Interviewer: The target is the very-long-chain (3R)-3-hydroxyacyl-CoA dehydratase of Perkinsus olseni: MALRVSKATQSRWSTSRQMAKPIVRYYLTLYNTVQGLGWAYILHTTLGSPLFTVSPKVLTAMYLFQGLAVLEVLNAAAGIVRSNLLTTIVQVFFRDQVLYLLYRCHSTGIESHGLLPMALAWSLAETIRYPYLALHMSRRAPPALTWLRYSSFLVLYPLGVYGEMRVIYDVLPVVERDHILSVAMPNAFNFSFNYAAFLKFLLFSYPLGLLLQYKHMLRQRARHLGTPTRRH

The starting binder is a nanobody of 114 residues: QVQLVESGGGLVQAEGSLRLSCLVSGDIDDYYYIGWYRQAPGKQREFVARIDMFGRPSYADSVRGRFTISKDNSKKTLYLQMGSLQPEDTAVYYCRLYQYRGYWGQGTQVTVSS

Predicted complex (target, then binder):
Amino acid sequence: MALRVSKATQSRWSTSRQMAKPIVRYYLTLYNTVQGLGWAYILHTTLGSPLFTVSPKVLTAMYLFQGLAVLEVLNAAAGIVRSNLLTTIVQVFFRDQVLYLLYRCHSTGIESHGLLPMALAWSLAETIRYPYLALHMSRRAPPALTWLRYSSFLVLYPLGVYGEMRVIYDVLPVVERDHILSVAMPNAFNFSFNYAAFLKFLLFSYPLGLLLQYKHMLRQRARHLGTPTRRH
Amino acid sequence: QVQLVESGGGLVQAEGSLRLSCLVSGDIDDYYYIGWYRQAPGKQREFVARIDMFGRPSYADSVRGRFTISKDNSKKTLYLQMGSLQPEDTAVYYCRLYQYRGYWGQGTQVTVSS
Repeated sequence: MALRVSKATQSRWSTSRQMAKPIVRYYLTLYNTVQGLGWAYILHTTLGSPLFTVSPKVLTAMYLFQGLAVLEVLNAAAGIVRSNLLTTIVQVFFRDQVLYLLYRCHSTGIESHGLLPMALAWSLAETIRYPYLALHMSRRAPPALTWLRYSSFLVLYPLGVYGEMRVIYDVLPVVERDHILSVAMPNAFNFSFNYAAFLKFLLFSYPLGLLLQYKHMLRQRARHLGTPTRRH
Repeated sequence: QVQLVESGGGLVQAEGSLRLSCLVSGDIDDYYYIGWYRQAPGKQREFVARIDMFGRPSYADSVRGRFTISKDNSKKTLYLQMGSLQPEDTAVYYCRLYQYRGYWGQGTQVTVSS
């Protein structure tokens, strides 16, 4: 009985190592490279934009490359990357929610002041992260890139949170007025949901979310920067 | 710089039709939205119609079903087809484009007589 479980565990470990084959590694490298190039384009174009706004081309590219980030949820769910599925879902959902709100509310003439800080924070962070991930799989990530990967959040996460909160704040009157994603009774399932109230709760909760993300990344920073192994 | 020049305003009888044009000196496809606003005497400027960056039109409730917004990218022109005009539609109509900042045209007078 114990030998059988042990052999099954060893077999599953061997199968997992085989499923991390070159084709999966090529897919992940390609994905991370494409994302890195896309976010570098976003960053470059954002830096050339007039102050306090971004080009519509920047926002269009953000829809594309952040939309592709749903694949990271699928990759975590399929077990081909070592990342927490719940954390990945939450991170992708919050960014996608902000972009969806912009998509839904643009036709009302919204001119959000959060777009520039958000575009800068997201694009700079992702221009660091995606090349790091692409090179890290081949153990070719330079020390400077590793330092940037685990240090840039100190500035970029507060900036990104400010941009995201500002966008949500700017669209909130439209969400309330137009009942966006809200469900009123009566309906077939006899429930109601006020999305505007949910967004207000999110705005109140954003500092806690930032704090939790900061603690997580400080731990990762200590692990990757503060702990050279005895190997070299 | 973007410049907007409105034309096509004038005097029209109630229940009549009118088409406003807005010539855009810049890239008519690189915008968050482009549209029409109007200002009646003694009132604040109000939204009439817009096309967003995804090509989706939106209309104020007061003009929905009567007005149609469109653009012709080859002519760099935004249009507002106004039908079933009423005296309440009398106003100065402004073209607005939001790209990096908001740009306004000079306005064109529309007067609807009864």

Where do they meet?

Designer: Every structure and binding outcome here is a computational prediction, not a measurement. Numbering runs sequentially along each chain, without an antibody scheme. The nanobody's binding loops, CDR1, CDR2 and CDR3, cover two target stretches of helix and loop, roughly Thr53 to Tyr63 and Tyr103 to Leu115.

Interviewer: The first candidate carries Y100Q, in CDR3. How does it fare?

Designer: It ranks higher and becomes the parent sequence. Binder Tyr100 rests against target Pro50 and Thr53, whereas glutamine leaves the proline and hydrogen bonds to the threonine. A slimmer polar side chain may suit this spot better than a ring.

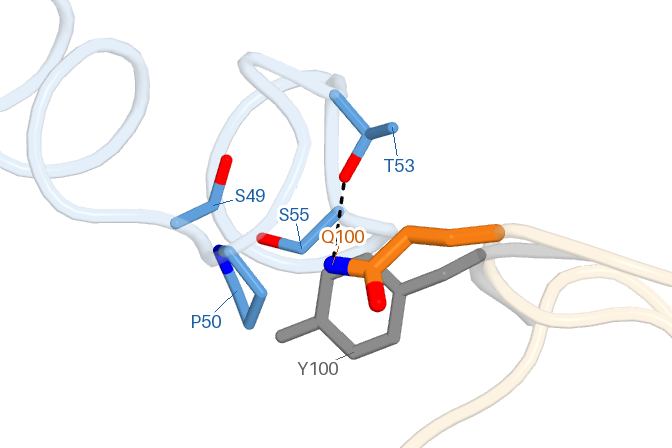
Y100Q beside target Pro50 and Thr53, with the old side chain gray, the new one orange and target residues blue. These views use one predicted model apiece and draw its polar contacts as dashes; the discussion ignores those that don't recur across predictions.

Interviewer: What about M53Q, in CDR2?

Designer: That mutation is predicted to weaken binding and is dropped. Binder Met53 lies against target Pro56 and His106, while glutamine only grazes Pro56 and Thr60. An amide is probably a poor substitute for methionine's nonpolar surface against these rings.

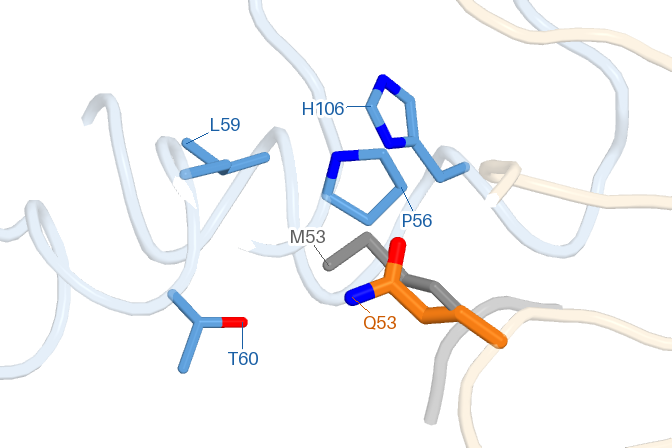
M53Q with target Pro56, Leu59, Thr60 and His106.

Interviewer: And S58D, in the same loop?

Designer: The ranking is essentially unchanged, so serine stays. Binder Ser58 hydrogen bonds to the backbone and side chain of target Ser107, and aspartate merely rests against it. Binder Gln100 gains a bond to target Ser49, so the loss may be either minor or offset.

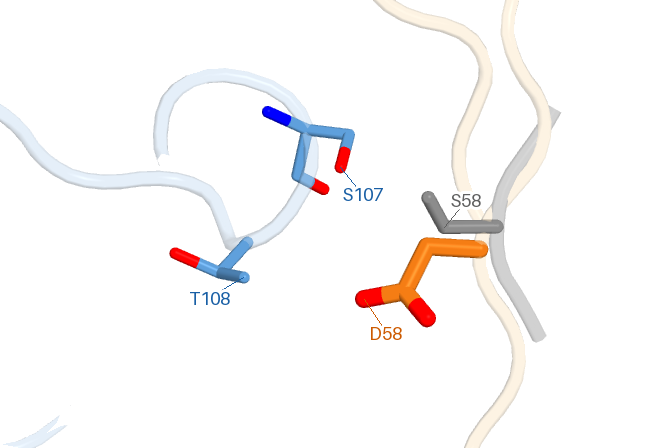
S58D with target Ser107 and Thr108.

Interviewer: What does Y32D do in CDR1?

Designer: It gives a far poorer predicted binder. In the parent sequence, Tyr32 hydrogen bonds to the backbone of target Val54 and Ser55 and nestles against Pro56, Leu59 and His106. The candidate cannot be placed reliably, so its contacts are unknown. A short, charged side chain presumably cannot fill this largely nonpolar space.

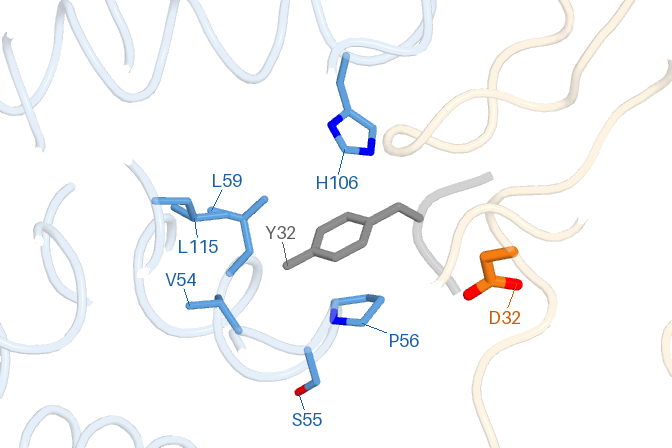
Y32D laid onto the parent sequence's pose, near target Val54, Pro56, Leu59 and His106.

Interviewer: Suppose F54Y and R56L in CDR2 come together with Q100Y.

Designer: That candidate ranks lower. Binder Phe54 touches target Tyr63 and Tyr103, but tyrosine keeps only Tyr103. Leucine loses the hydrogen bond from binder Arg56 to that residue's backbone, and binder Tyr100 touches target Thr53 and Ser55 without glutamine's bond. Any of these could contribute.

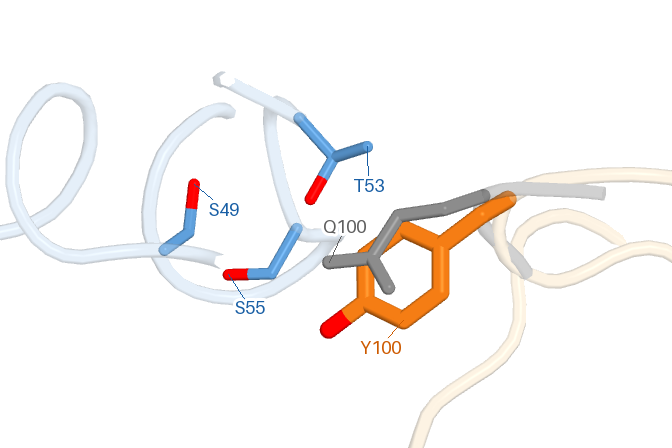
Q100Y with target Ser49, Thr53 and Ser55.

Interviewer: How about D30V and Y33N in CDR1, with Y98D in CDR3?

Designer: Together they are predicted to weaken binding. In the parent sequence, Asp30 meets target Pro56, Tyr33 covers target Gly109 and hydrogen bonds to Glu111, and Tyr98 leans on that same glutamate. All three replacements scarcely reach the target. Binder Asp98 might also be repelled by the glutamate, though its effect is not isolated.

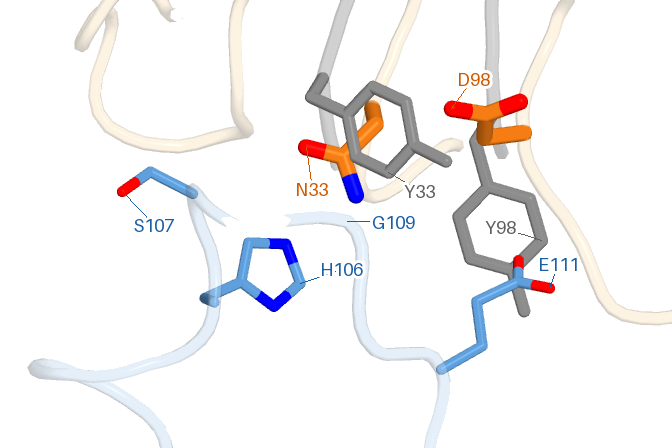
Y33N and Y98D with target His106, Ser107, Gly109 and Glu111.

Interviewer: What happens with Y32F, Y33F and, in CDR3, Q99R?

Designer: This is a better predicted binder, and all three enter the parent sequence. Binder Phe32 gives up tyrosine's backbone hydrogen bonds and reaches target Leu115. Binder Phe33 loses the bond to target Glu111 but adds contact with His106. Neither glutamine nor arginine at binder position 99 holds a steady contact, while neighbouring Tyr98 gains target His106 and a bond to the Ser112 backbone. Nonpolar packing may matter more here than the two hydroxyls, but no single mutation can take the credit.

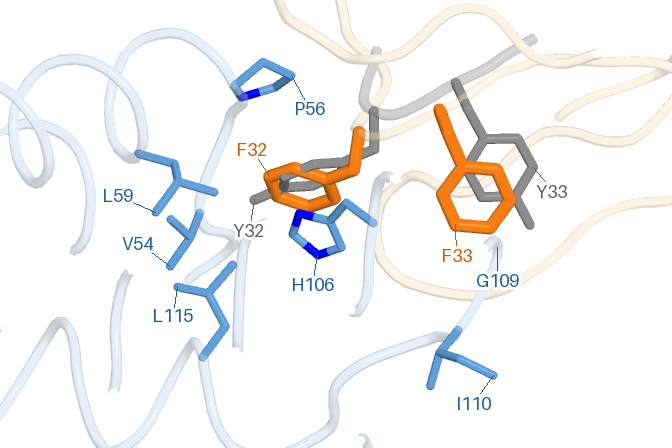
Y32F and Y33F with target Pro56, Leu59, His106, Gly109 and Leu115.

Interviewer: Where does M53W land?

Designer: Far lower in the ranking. Binder Met53 now touches target Pro56, Leu59 and Thr60, and tryptophan keeps these and adds Tyr63. However, binder Asp30 loses target Pro56, and binder Arg50 loses its bond to the target Ser107 backbone. The bulky ring may gain its contact by displacing others.

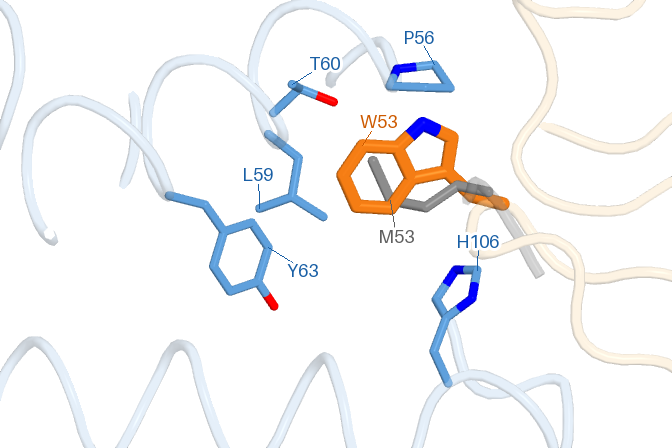
M53W with target Pro56, Leu59, Thr60 and Tyr63.

Interviewer: And D30N?

Designer: Predicted binding is about the same, and aspartate is retained. Binder Asp30 sits against target Pro56, while asparagine only brushes Ser55 and Pro56. Binder Arg99 picks up a hydrogen bond to target Thr53. The charge at position 30 seems to matter little.

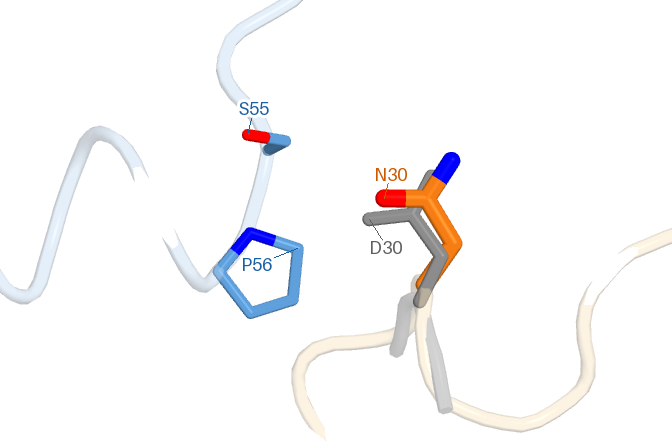
D30N with target Ser55 and Pro56.

Interviewer: What of the neighbouring mutation, Y31T?

Designer: It makes a poorer predicted binder. Both side chains hardly reach target Pro56, so local contacts do not explain it. Elsewhere, binder Arg96 loses its salt bridge to target Glu111 and binder Phe33 leaves target His106, which suggests an indirect effect on how the loops sit.

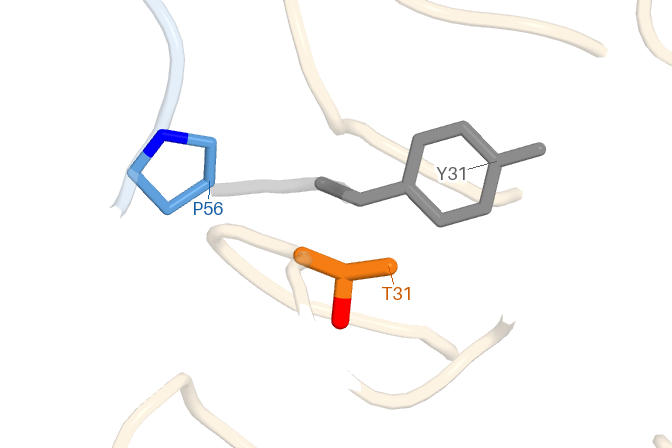
Y31T with target Pro56.

Interviewer: How does Q100E compare?

Designer: It is predicted to strengthen binding and joins the parent sequence. Binder Gln100 rests on target Thr53, which glutamate only skims. Binder Arg99 gains contact with that threonine, and binder Arg56 with target Tyr103. The result fits a preference for a flexible polar residue, though glutamate's own contacts do not account for it.

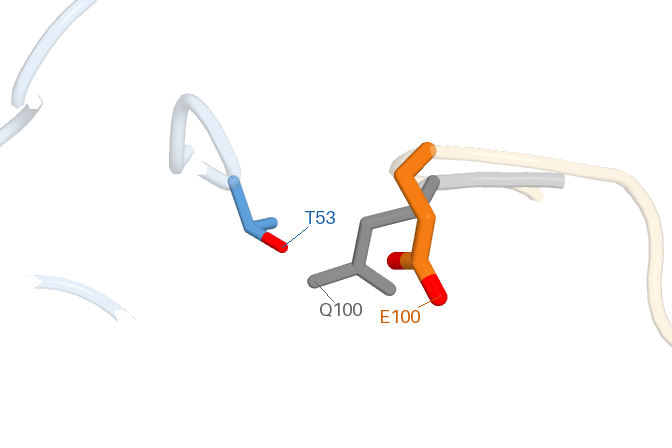
Q100E with target Thr53.

Interviewer: What follows from R50W, in CDR2?

Designer: The candidate ranks far lower. Binder Arg50 hydrogen bonds to the backbone of target Ser107 and Thr108, whereas tryptophan just lies against Gly109. The binder's CDR3 also loses hydrogen bonds to target Glu111 and Ser112. Arginine can reach several backbone carbonyls at once, which a rigid indole probably cannot imitate.

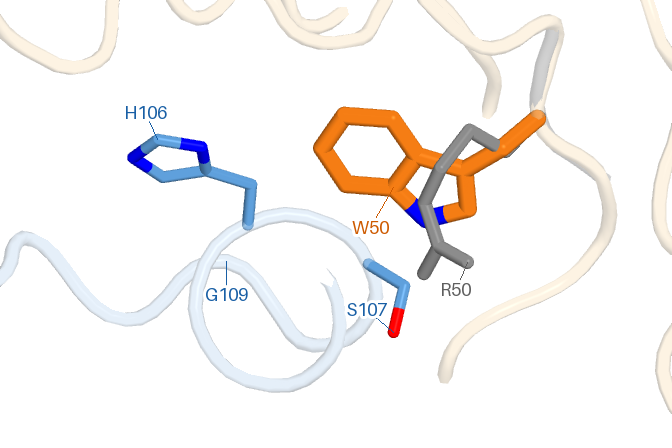
R50W with the old binder laid onto the new pose, near target His106, Ser107 and Gly109.

Interviewer: Take F32Y, F33Y and R56Y together.

Designer: They are predicted to weaken binding greatly. Binder Tyr32 and Tyr33 keep the phenylalanines' packing and add bonds to the backbone of target Val54 and Gly109, respectively. But binder Arg96 loses its own bond to that glycine, and binder Tyr56 loses arginine's bond to target Tyr103, hardly touching it. New hydrogen bonds can evidently come at a price.

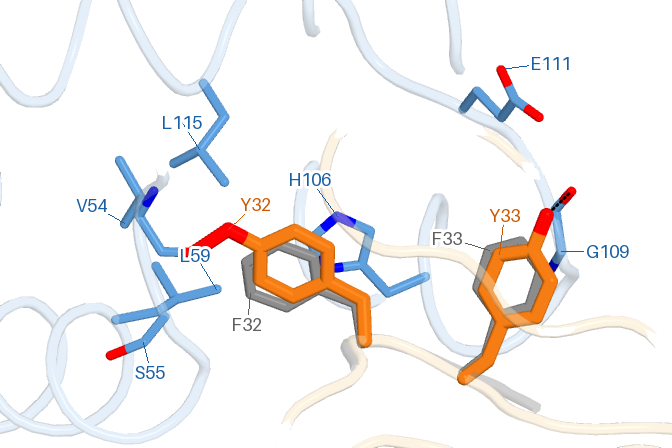
F32Y and F33Y with target Val54, Leu59, His106 and Gly109.

Interviewer: And F32Y and F33Y with F54Y instead?

Designer: This too is a far poorer predicted binder. The CDR1 tyrosines again add backbone bonds, binder Arg96 again loses its bond to target Gly109, and binder Tyr54 loses phenylalanine's contact with target Tyr63. The hydroxyl of binder Tyr33 may compete with Arg96 for the glycine, although both candidates carry other mutations that could be responsible.

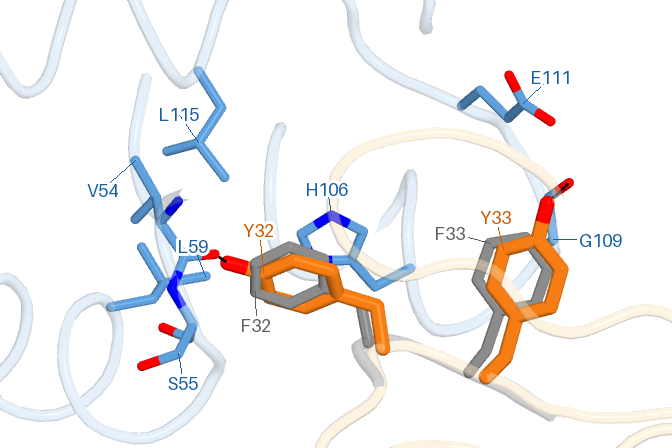
F32Y and F33Y with target Val54, Ser55, Gly109 and Glu111.

Interviewer: What about F33I, with Y98F and G102K in CDR3?

Designer: That combination ranks far lower. In the parent sequence, Phe33 covers target His106 and Gly109, Tyr98 bonds to the target Ser112 backbone, and the Gly102 backbone bonds to target Glu111. The candidate has no dependable pose to compare. Losing a ring, a hydroxyl or glycine's backbone freedom could each matter.

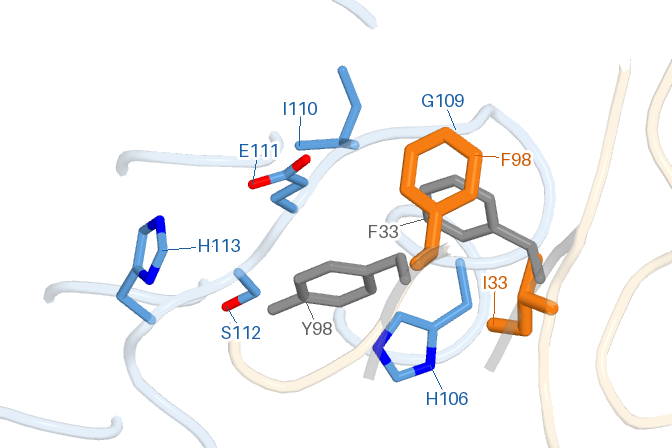
Y98F and F33I laid onto the parent sequence's pose, near target His106, Gly109, Glu111 and Ser112.

Interviewer: How does D29V, in CDR1, turn out?

Designer: It ranks lower. Binder Asp29 only grazes target Pro56, and valine makes no lasting contact. Binder Met53 also loses target Leu59, and binder Arg99 loses target Thr53. The cause is unclear, but a polar residue may suit this edge position better.

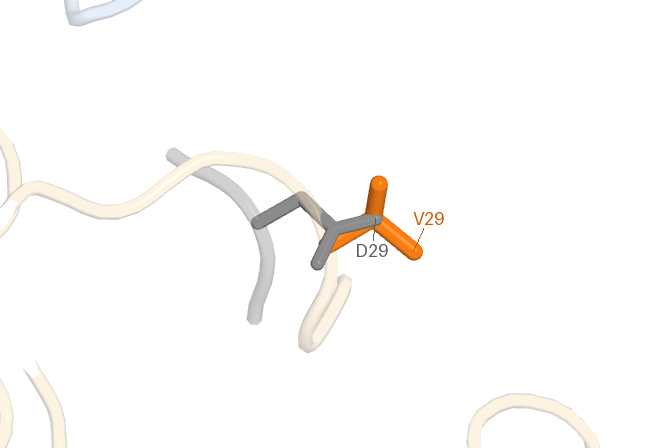
D29V, with no target residue close enough to be drawn.

Interviewer: And F32W?

Designer: It is predicted to weaken binding sharply. Binder Phe32 fits among target Ser55, Pro56, Leu59, His106 and Leu115, while the tryptophan candidate finds no convincing placement. The double ring is plausibly too large for that space.

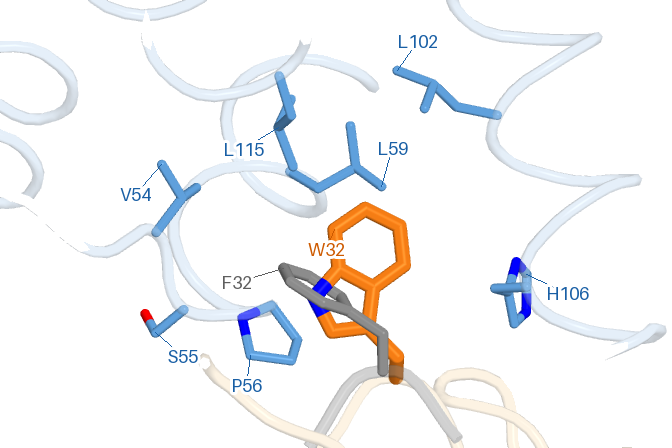
F32W with target Pro56, Leu59, His106 and Leu115.

Interviewer: Which design ranks highest overall?

Designer: The one carrying Y32F, Y33F, Q99R and Y100E, a far better predicted binder than the start: QVQLVESGGGLVQAEGSLRLSCLVSGDIDDYFFIGWYRQAPGKQREFVARIDMFGRPSYADSVRGRFTISKDNSKKTLYLQMGSLQPEDTAVYYCRLYRERGYWGQGTQVTVSS

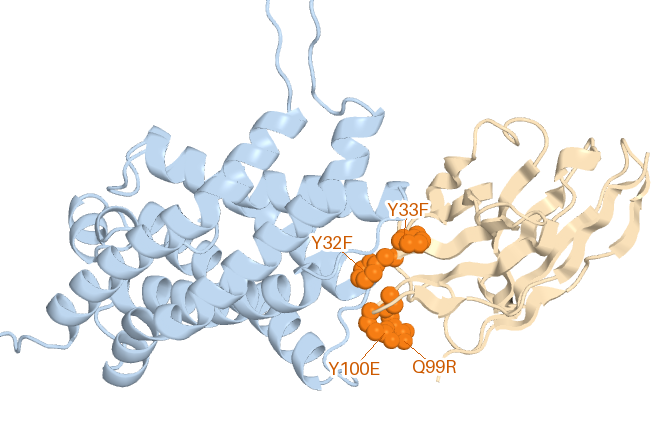
The whole final complex, with the target pale blue, the binder pale orange and side chains that differ from the start as orange spheres.

Interviewer: So what does this target want from a binder?

Designer: The predictions favor a nonpolar core of closely fitted side chains. Binder Phe32 and Phe33, supported as a pair, both meet target His106. Binder Met53 covers target Pro56 and Leu59, and binder Phe54 spans target Tyr63 and Tyr103.

Around that core they favor polar anchors: binder Arg50 on the backbone of target Ser107 and Thr108, binder Arg56 on target Tyr103, and binder Arg96, Tyr98 and Gly102 on the target loop from Gly109 to Ser112, including the salt bridge to Glu111. At the binder's edges they favor keeping Asp29 and Tyr31, with glutamate at 100.

They argue against tryptophan at binder positions 32, 50 and 53, aspartate at 32 and glutamine at 53. They also counsel caution about adding hydroxyls to the core rings, even when those make new hydrogen bonds.